# Editing a minibinder against a ParA family protein

The surface covered by this binder lies on a ParA family protein from Actinomycetes, where helices and strands bring leucine, isoleucine and phenylalanine side chains together in a hydrophobic patch. Loops bearing charged and aromatic residues form its rim.

Target sequence: MTTNEPFDRTGLDRVVALVNGKGGVLKTTLTANLGGLLAVSGWRVLLVDFDPQGNLGLDLGYRHTAKVDDDGMGMAQSLMFGAPLMPVKDIRPNLDVVPGGLHLDQAAAGLVSLAGKDARRAKLALAAALSPVADQYDIIFIDCPPGNEPLQLAALGAAAQIIVPTKTGPWRTRGPTGSRQAP

Starting binder sequence: MKKKEMVIFFVMKKGTRPVVVFFEVDADDYDEEELRKLALEEYHRRTGDKDDEGVELVVIKIPIN

Folding the sequences together gives this model.
């Protein structure tokens, strides 16, 4: 997308970001589990590992594999240079992934530089990267880093909905009535 | 003090945007069928889509202390 044209936001309503979990392991495990459950049910799912640590790849079993794990390079090139985003197809049936990894640190530095010139474009960089592929999926999850403000802002600029796991206790079930939306 | 949990519904339908609805509840004191009804009503409100054919609710529960 050129700098002088609006990018197409069609399909970004399917983007859900997971943010601010204690010790990214729970949030990342939740991302992997939600993606897996929806994919097994027949929904087309994209998981975006937006963390320089690449922990989603550990949960999904592809971390440090040469065939799948590009250490975040493809995403970094899309954010910094506008290269087409190329999700890795079918790491499970109906489940595609964009790997995270160390190149996202370079992308974060690039977003800081871009923000100095065009703050809106920096905040929308991930949205612009996802827009051309979004219609291939029924839902897209972004596994946000626990820190790294430039990446967090880009994720918020792409997401239509946000899940904020605010507590980390043992997982349990049951009970009736009560509602509250997290901010 | 009662233990809490977050109940998250993904309301999914082909051709419409997914809707995420979550509730903070007392873990031993809620009716999941009532929450499913509320989540579906929220889906109708947010999307304007009243046609429930093809709608699936995927649920996950997260304990909160």
């Amino acid at each position: 997308m050129t700098t002088n044209e609006p990018f197409d936001r069609t399909g970004l309503d399917r983007v859900v970001a997971l943010v601010n979990g204690k010790g990214g392991v729970l949030k990342t495990t939740l991302t992997a589990n939600l993606g897996g459950l929806l994919a097994v049910s027949g929904w087309r799912v994209l998981l975006v590992d937006f963390d320089p640590q690449g922990n989603l790849g550990l949960d999904l079993g592809y971390r440090h594999t040469a065939k799948v794990d590009d250490d975040g390079m493809g995403m970094a090139q899309s954010l910094m240079f506008g290269a087409p985003l190329m999700p890795v197809k079918d790491i499970r049936p109906n489940l595609d992934v964009v790997p995270g990894g160390l190149h996202l640190d370079q992308a974060a530095a690039g977003l800081v530089s871009l923000a100095g010139k065009d703050a809106r474009r920096a905040k929308l960089a991930l949205a612009a990267a996802l827009s051309p592929v979004a219609d291939q999926y029924d839902i897209i999850f972004i596994d946000c880093p626990p820190g790294n403000e430039p990446l967090q802002l880009a994720a918020l600029g792409a997401a239509a909905q946000i899940i904020v796991p605010t507590k980390t206790g043992p997982w349990r079930t049951r009970g009736p009535t009560g509602s509250r939306q997290a901010p | 003090m009662k233990k809490k949990e977050m109940v998250i519904f993904f309301v999914m339908k082909k051709g419409t945007r997914p809707v995420v609805v979550f509730f903070e509840v007392d873990a031993d004191d809620y009716d999941e069928e009532e929450l499913r009804k509320l989540a579906l009503e929220e889906y109708h409100r947010r999307t304007g889509d009243k046609d429930d054919e093809g709608v699936e609710l995927v649920v996950i529960k997260i304990p909160i202390n």

The 65-residue binder met this surface mainly through three strands and the loop between the first two. Every structure and binding outcome described here was computed by a model, and none was measured experimentally. At each step, a script made edits to the parent, meaning the best binder design so far.

## Step 1: E56N

E56N lowered predicted affinity, and the parent was kept. In the binder's third strand, Glu56 had both rested against the target's Trp43 and hydrogen-bonded to it. Asparagine kept the contact but lost the bond, plausibly because it is shorter. The pose also shifted: binder Val20 left target Val16, while binder Arg46 gained a hydrogen bond to target Gln161.

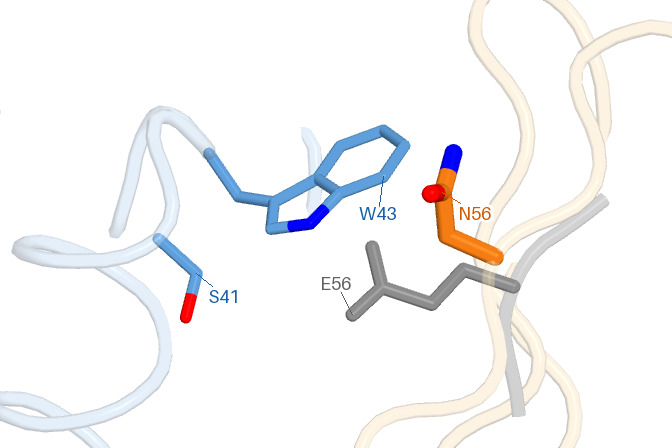
E56N beside target Ser41 and Trp43, with the old side chain in gray, the new one in orange and target residues in blue. Each close-up shows one of several predicted models, with close polar atoms joined by dashes; the description keeps to bonds found in a majority of the models.

## Step 2: E5Q, P18F, E24N and Y30F

With E5Q, P18F, E24N and Y30F together, computed binding went down sharply, and all four were discarded. The model could no longer place the binder reliably. Of these binder residues, only Pro18 had been well engaged, sitting in the loop against target Arg14 and Ile139, with a backbone hydrogen bond to Gln161. That made P18F the leading suspect, although this step did not isolate it.

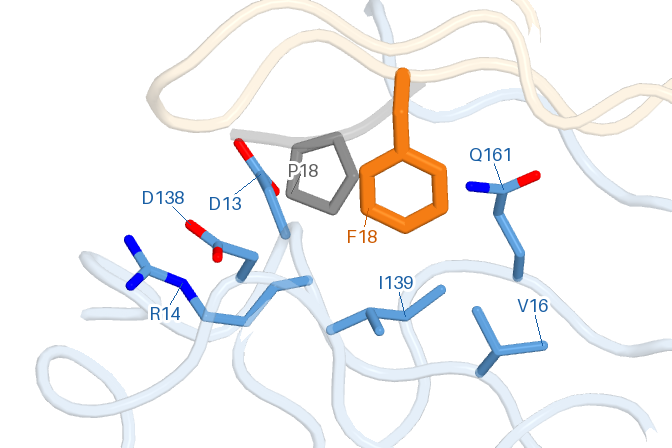
P18F among target Asp13, Arg14, Ile139 and Gln161.

## Step 3: F22E

F22E left predicted affinity about the same and was not adopted. Phe22, in the binder's second strand, had lain against target Gln181 and Ala182, whereas glutamate only grazed Ile162 and Ile163. In the shifted pose, binder Arg46 hydrogen-bonded to target Gln161. Either the ring contributed little in this parent, or the new bond offset its loss.

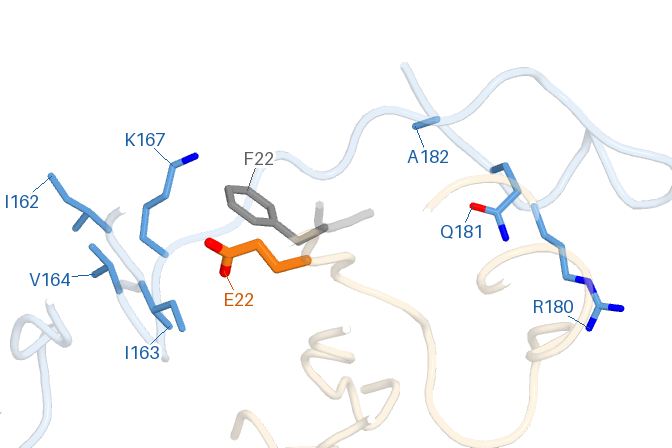
F22E with target Ile162, Ile163, Gln181 and Ala182.

## Step 4: Y30F

Y30F alone made no appreciable difference to computed binding, so the parent stayed. Neither ring made a lasting target contact from this binder loop. The pose nevertheless moved, bringing binder Met6 and Ile8 onto target Trp171 and binder Phe22 onto target Ile163, while binder Val20 lost its packing. These gains and losses may have cancelled.

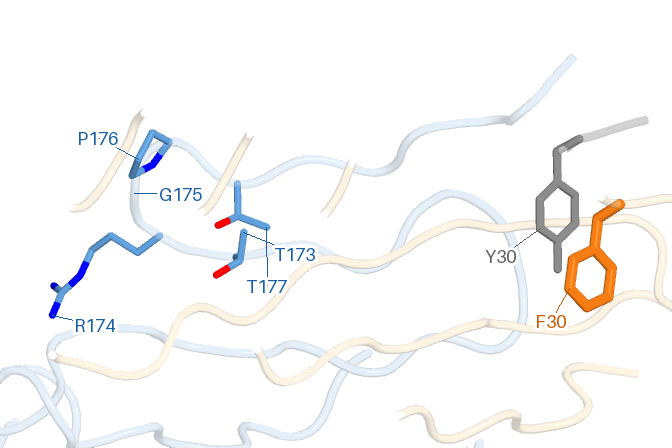
Y30F and the target segment from Thr173 to Thr177.

## Step 5: M12W and K14Y

The pair M12W and K14Y was predicted to impair binding severely and was dropped. No dependable pose emerged. Met12, in the binder's first strand, had nestled among target Leu38, Trp43, Asp138 and Ile139. Binder Lys14 had lain against target Trp43 and formed a salt bridge with Asp138, though near the like charge of Arg44. Tryptophan may be too bulky to replace a flexible methionine, and tyrosine cannot keep the salt bridge, so either could have been responsible.

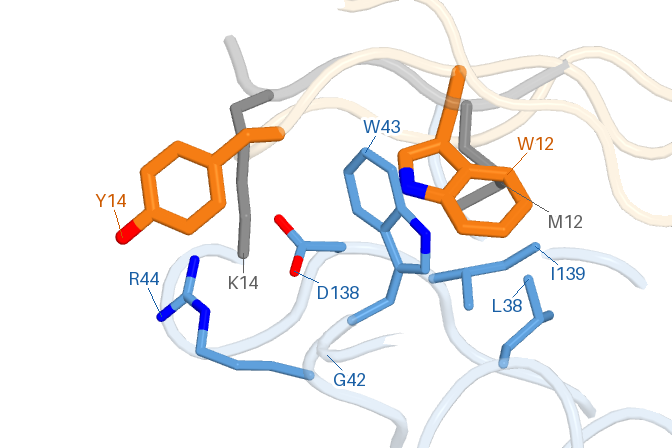
M12W and K14Y laid onto the parent's pose, with target Leu38, Trp43, Arg44, Asp138 and Ile139.

## Step 6: P18G

By the model, P18G made the design far less likely to bind, and proline was retained. The variant had no well-defined position on the target. Glycine removes the ring that had fitted against target Arg14 and Ile139, and it frees a backbone that proline restrains. Both effects could have unsettled the binder loop and its hydrogen bond to target Gln161.

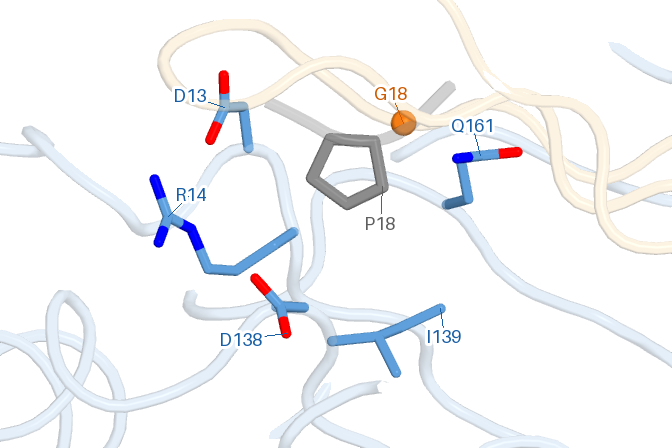
P18G with target Arg14, Ile139 and Gln161.

## Step 7: D26Y

Computed binding held level after D26Y, which was not carried forward. Neither side chain engaged the target steadily from this position in the binder's second strand. A shift in pose eased the close approach of binder Lys14 to target Arg44, but separating those positive charges brought no evident benefit.

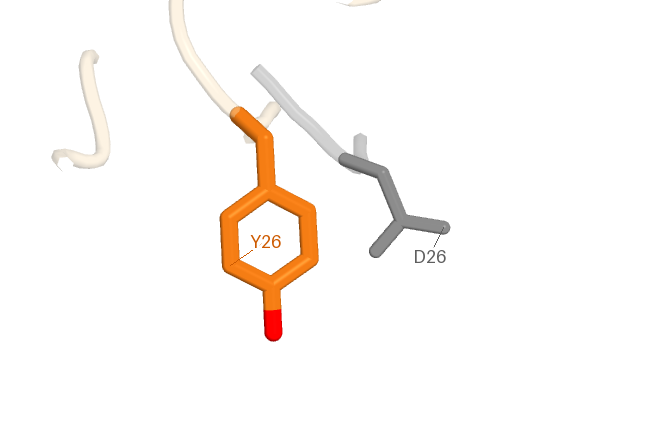
D26Y, with no target residue near enough to be drawn.

## Step 8: V20I and R46Q

Predicted affinity was higher with V20I and R46Q, and this design became the parent. In the binder's second strand, Ile20 kept valine's packing against target Val16 and Gln161, but lost the Ile163 contact and the backbone hydrogen bond to Gln161. Position 46, in the binder's helix, only skimmed the target before and after.

The pose shifted so that binder Met6 and Ile8 reached target Trp171, and binder Phe22 reached target Ile163. Step 4 had gained those same contacts while losing the packing at position 20. Having both may explain the improvement, though neither edit can be credited alone.

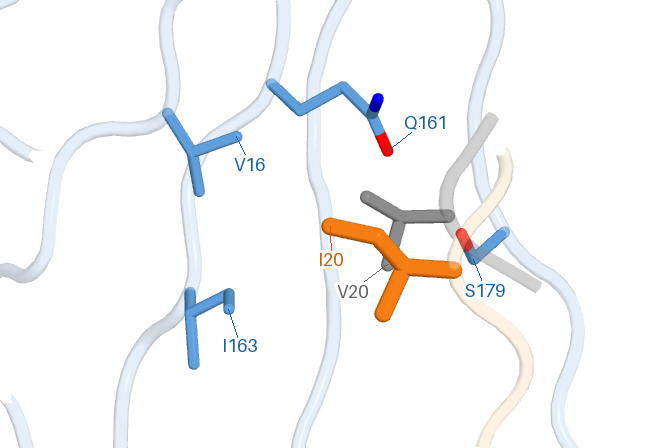
V20I with target Val16, Gln161 and Ile163.

## Step 9: E42W, Q46K, I64Y and N65D

Combining E42W, Q46K, I64Y and N65D sent computed binding down, and none was kept. The two edits in the binder's helix removed glancing contacts with target Arg180, Thr177 and Gly178. At the binder's tail, Tyr64 gained a hydrogen bond to the backbone of target Gly169, and Asp65 still brushed target Lys167. Such small contact changes do not readily explain the decline.

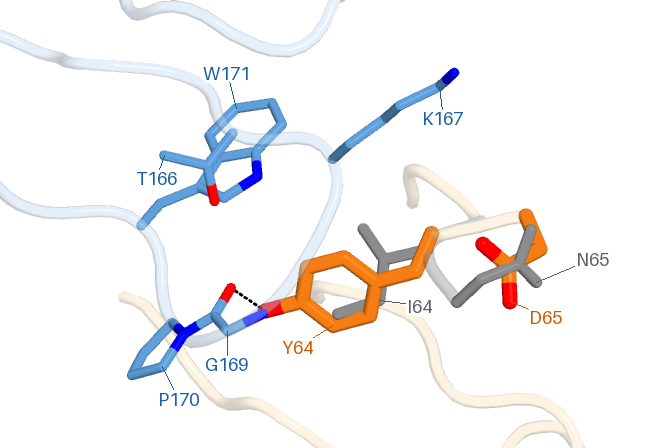
I64Y and N65D beside target Lys167, Gly169 and Trp171.

## Step 10: I8V and P18L

I8V with P18L gave much lower predicted affinity, leaving the parent in place. The model found no convincing arrangement of the complex. Valine shortened a binder side chain that had reached target Trp171, and leucine replaced the proline seated against target Arg14 and Ile139. The edits were not separated, but the result fits steps 2 and 6: proline's shape and rigidity may matter more here than hydrophobic bulk.

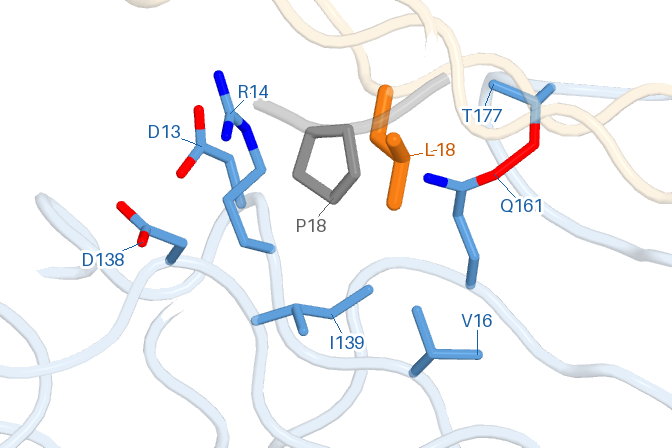
P18L with target Arg14, Val16, Ile139 and Gln161.

## Step 11: R17P

R17P left the design about as likely to bind, by the model, and was not adopted at this step. Proline leaned on target Asp13, as arginine had. This binder loop position therefore seemed not to need a positive charge, despite its acidic neighbor.

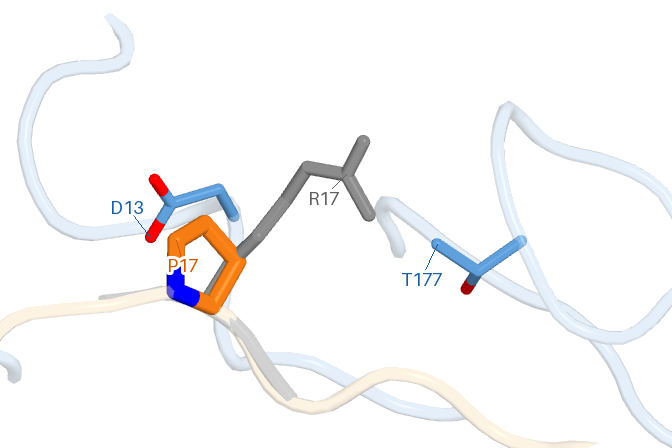
R17P with target Asp13 and Thr177.

## Step 12: F10Y and E24L

Computed binding fell steeply with F10Y and E24L, and both were set aside. The binder's placement became uncertain. Its first-strand Phe10 had occupied the hydrophobic patch formed by target Leu34, Leu38, Ile139 and Phe141, whereas its Glu24 had made only marginal contacts. Burying a tyrosine hydroxyl without a hydrogen-bond partner is costly, which makes F10Y the likelier cause, though an unproven one.

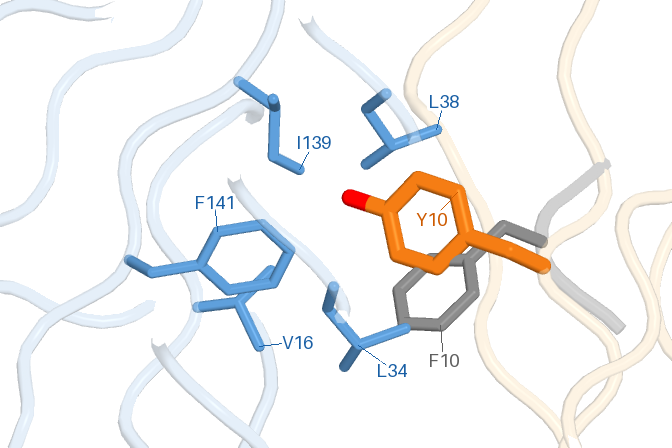
F10Y among target Val16, Leu34, Leu38, Ile139 and Phe141.

## Step 13: I60H

I60H was predicted to improve binding and passed into the parent. In the binder's third strand, histidine lay against the same target helix residues as isoleucine, Leu34 and Leu37. Its flat ring might cover the leucines while leaving a polar edge toward water, but the unchanged contacts do not establish a reason.

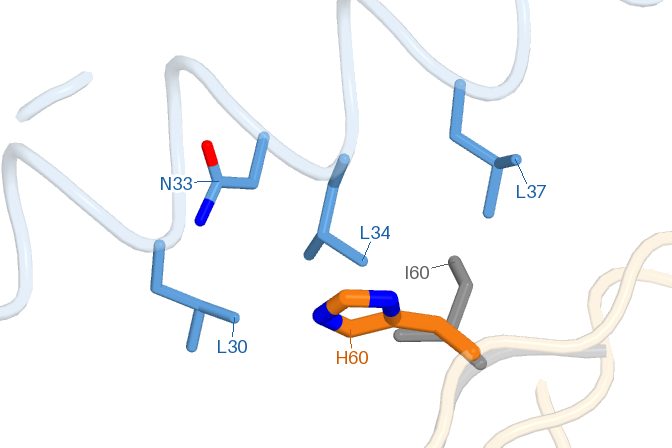
I60H beside target Leu30, Asn33, Leu34 and Leu37.

## Step 14: R17P, D26E, I62V and I64L

Computed binding went up with R17P, D26E, I62V and I64L, and all four were carried forward. Binder Leu64 now packed against target Trp171, where isoleucine had merely brushed Lys167. The smaller binder Val62 kept target Trp171 but lost Leu30. Binder Pro17 preserved the contact with target Asp13, and binder Glu26 stayed out of the interface. Since R17P had been neutral on an earlier parent, fuller coverage of the tryptophan is a reasonable explanation, although it was not tested separately.

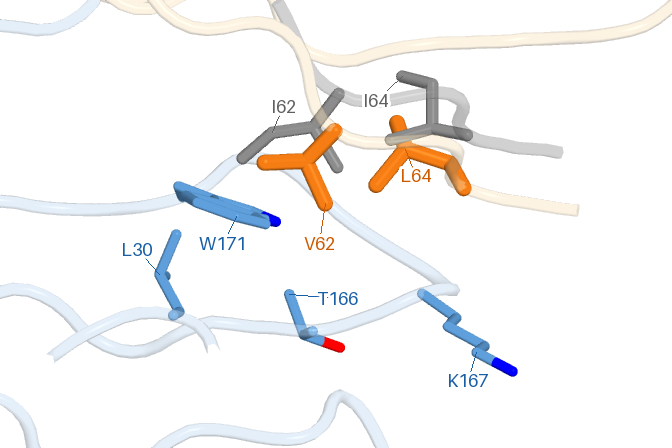
I62V and I64L with target Leu30, Lys167 and Trp171.

## Step 15: I8W, V19L, I20L and F23Q

The set I8W, V19L, I20L and F23Q made binding much less likely, by the model, and was rejected. Binder Trp8 added target Ile163 to its Trp171 contact, and binder Leu19 grazed target Gln161. Binder Leu20 moved its packing from target Val16 and Gln161 to Ile163, regaining the backbone hydrogen bond to Gln161.

Meanwhile, binder Gln23 lost phenylalanine's contact with target Arg180. In the shifted pose, binder Phe22, Gln46 and Leu64 came away from target Ile163, Pro176 and Trp171, respectively. The local gains apparently cost the binder its wider fit.

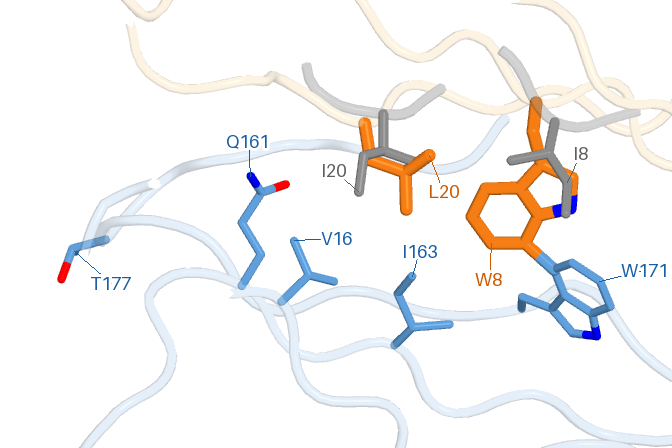
I8W and I20L with target Val16, Gln161, Ile163 and Trp171.

## Step 16: M12W and L64E

Predicted affinity was far lower with M12W and L64E, so the parent stood. The variant could not be positioned with confidence. Tryptophan again replaced the methionine fitted between target Leu38, Trp43, Asp138 and Ile139, while glutamate put a charge where leucine had covered target Trp171. The echo of step 5 casts suspicion on M12W, but each time its companion edit also altered a contact residue.

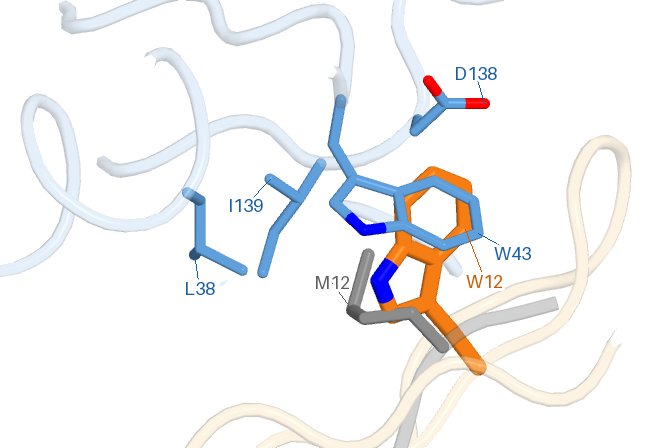
M12W laid onto the parent's pose, with target Leu38, Trp43, Asp138 and Ile139.

## Step 17: F22P and Q46R

Together, F22P and Q46R were predicted to impair binding, and neither was retained. Binder Phe22 was more engaged than in step 3, contacting target Ile163, Trp171, Thr173 and Ser179 and sharing a backbone hydrogen bond with Arg180. Proline, which lacks both the aromatic ring and an amide hydrogen, kept only a faint touch on Trp171.

Binder Arg46 lost glutamine's contact with target Pro176, and binder Phe23 left target Arg180. A restored backbone hydrogen bond from binder Ile20 to target Gln161 seemingly could not compensate.

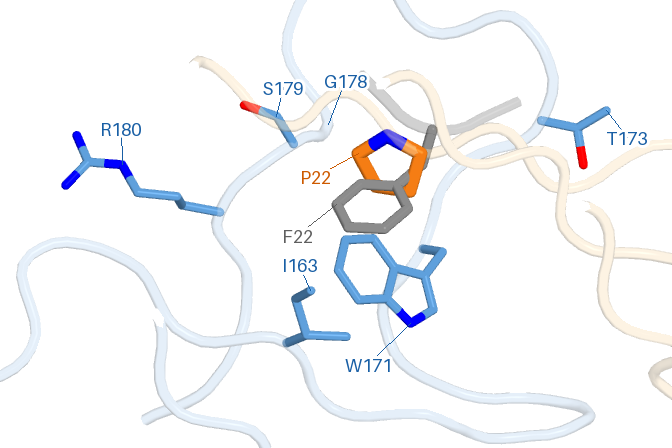
F22P with target Ile163, Trp171, Thr173, Ser179 and Arg180.

## Step 18: L35F, E56A, V59L and L64R

With L35F, E56A, V59L and L64R, computed binding dropped heavily, and the parent was kept. No reliable pose remained. Binder Leu35 and Val59 had been peripheral, but alanine could not make binder Glu56's hydrogen bond to target Trp43, and arginine replaced the leucine against target Trp171. Those two changes are plausible causes, though their shares are unknown.

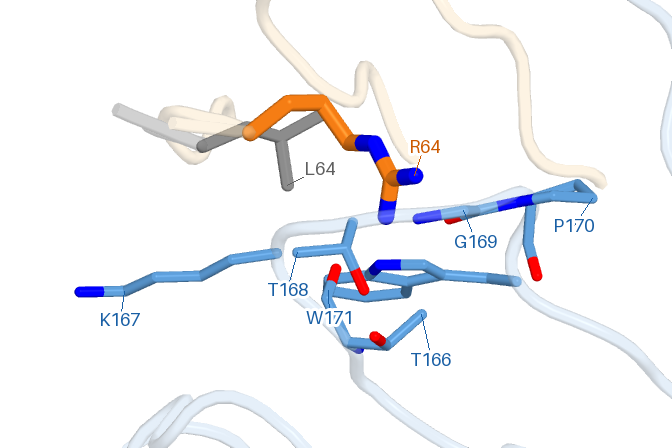
L64R laid onto the parent's pose, beside the target loop from Thr166 to Trp171.

## The resulting design

The best design came from step 14 and carried R17P, V20I, D26E, R46Q, I60H, I62V and I64L. Its predicted affinity was much higher than that of the starting design, and its interface was modelled with confidence.

Final binder sequence: MKKKEMVIFFVMKKGTPPVIVFFEVEADDYDEEELRKLALEEYHRQTGDKDDEGVELVVHKVPLN

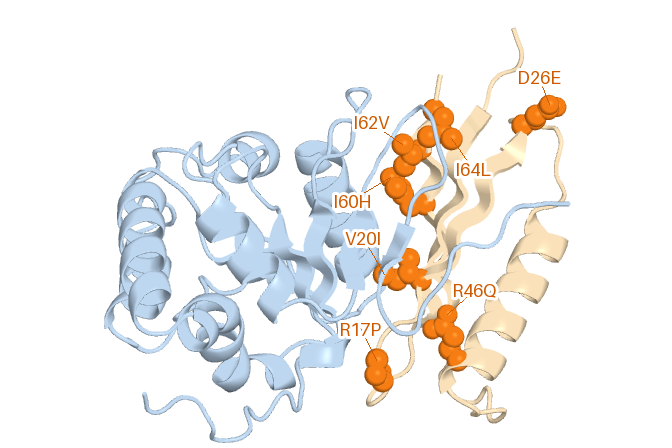
The whole final complex, with the target in pale blue, the binder in pale orange and side chains that differ from the start as orange spheres.

## What this target wants from a binder

The predictions favor a largely hydrophobic strand face with closely fitted side chains. At its center, binder Phe10 covered target Leu34, Leu38, Ile139 and Phe141, with the binder's flexible Met12 alongside. At the rim, they favor binder Glu56 for its hydrogen bond to target Trp43, and binder Pro18, which had the strongest support from a single edit. Binder Lys14 supplied a salt bridge to target Asp138.

The favored designs also held binder Ile20 against target Val16 while gathering nonpolar side chains around target Trp171, in the end the binder's Met6, Ile8, Phe22, Val62 and Leu64. Histidine was preferred to isoleucine at binder position 60, while positions 17, 26 and 30 tolerated the replacements tried.

The predictions argue against replacing binder Pro18 or shortening Glu56. Less certainly, because the edits came in groups, they disfavor a hydroxyl at binder position 10, tryptophan at 8 or 12, proline at 22 and a charge at 64. Several variants gained a hydrogen bond and still had lower predicted affinity, so the predictions favor additions that leave the existing packing intact.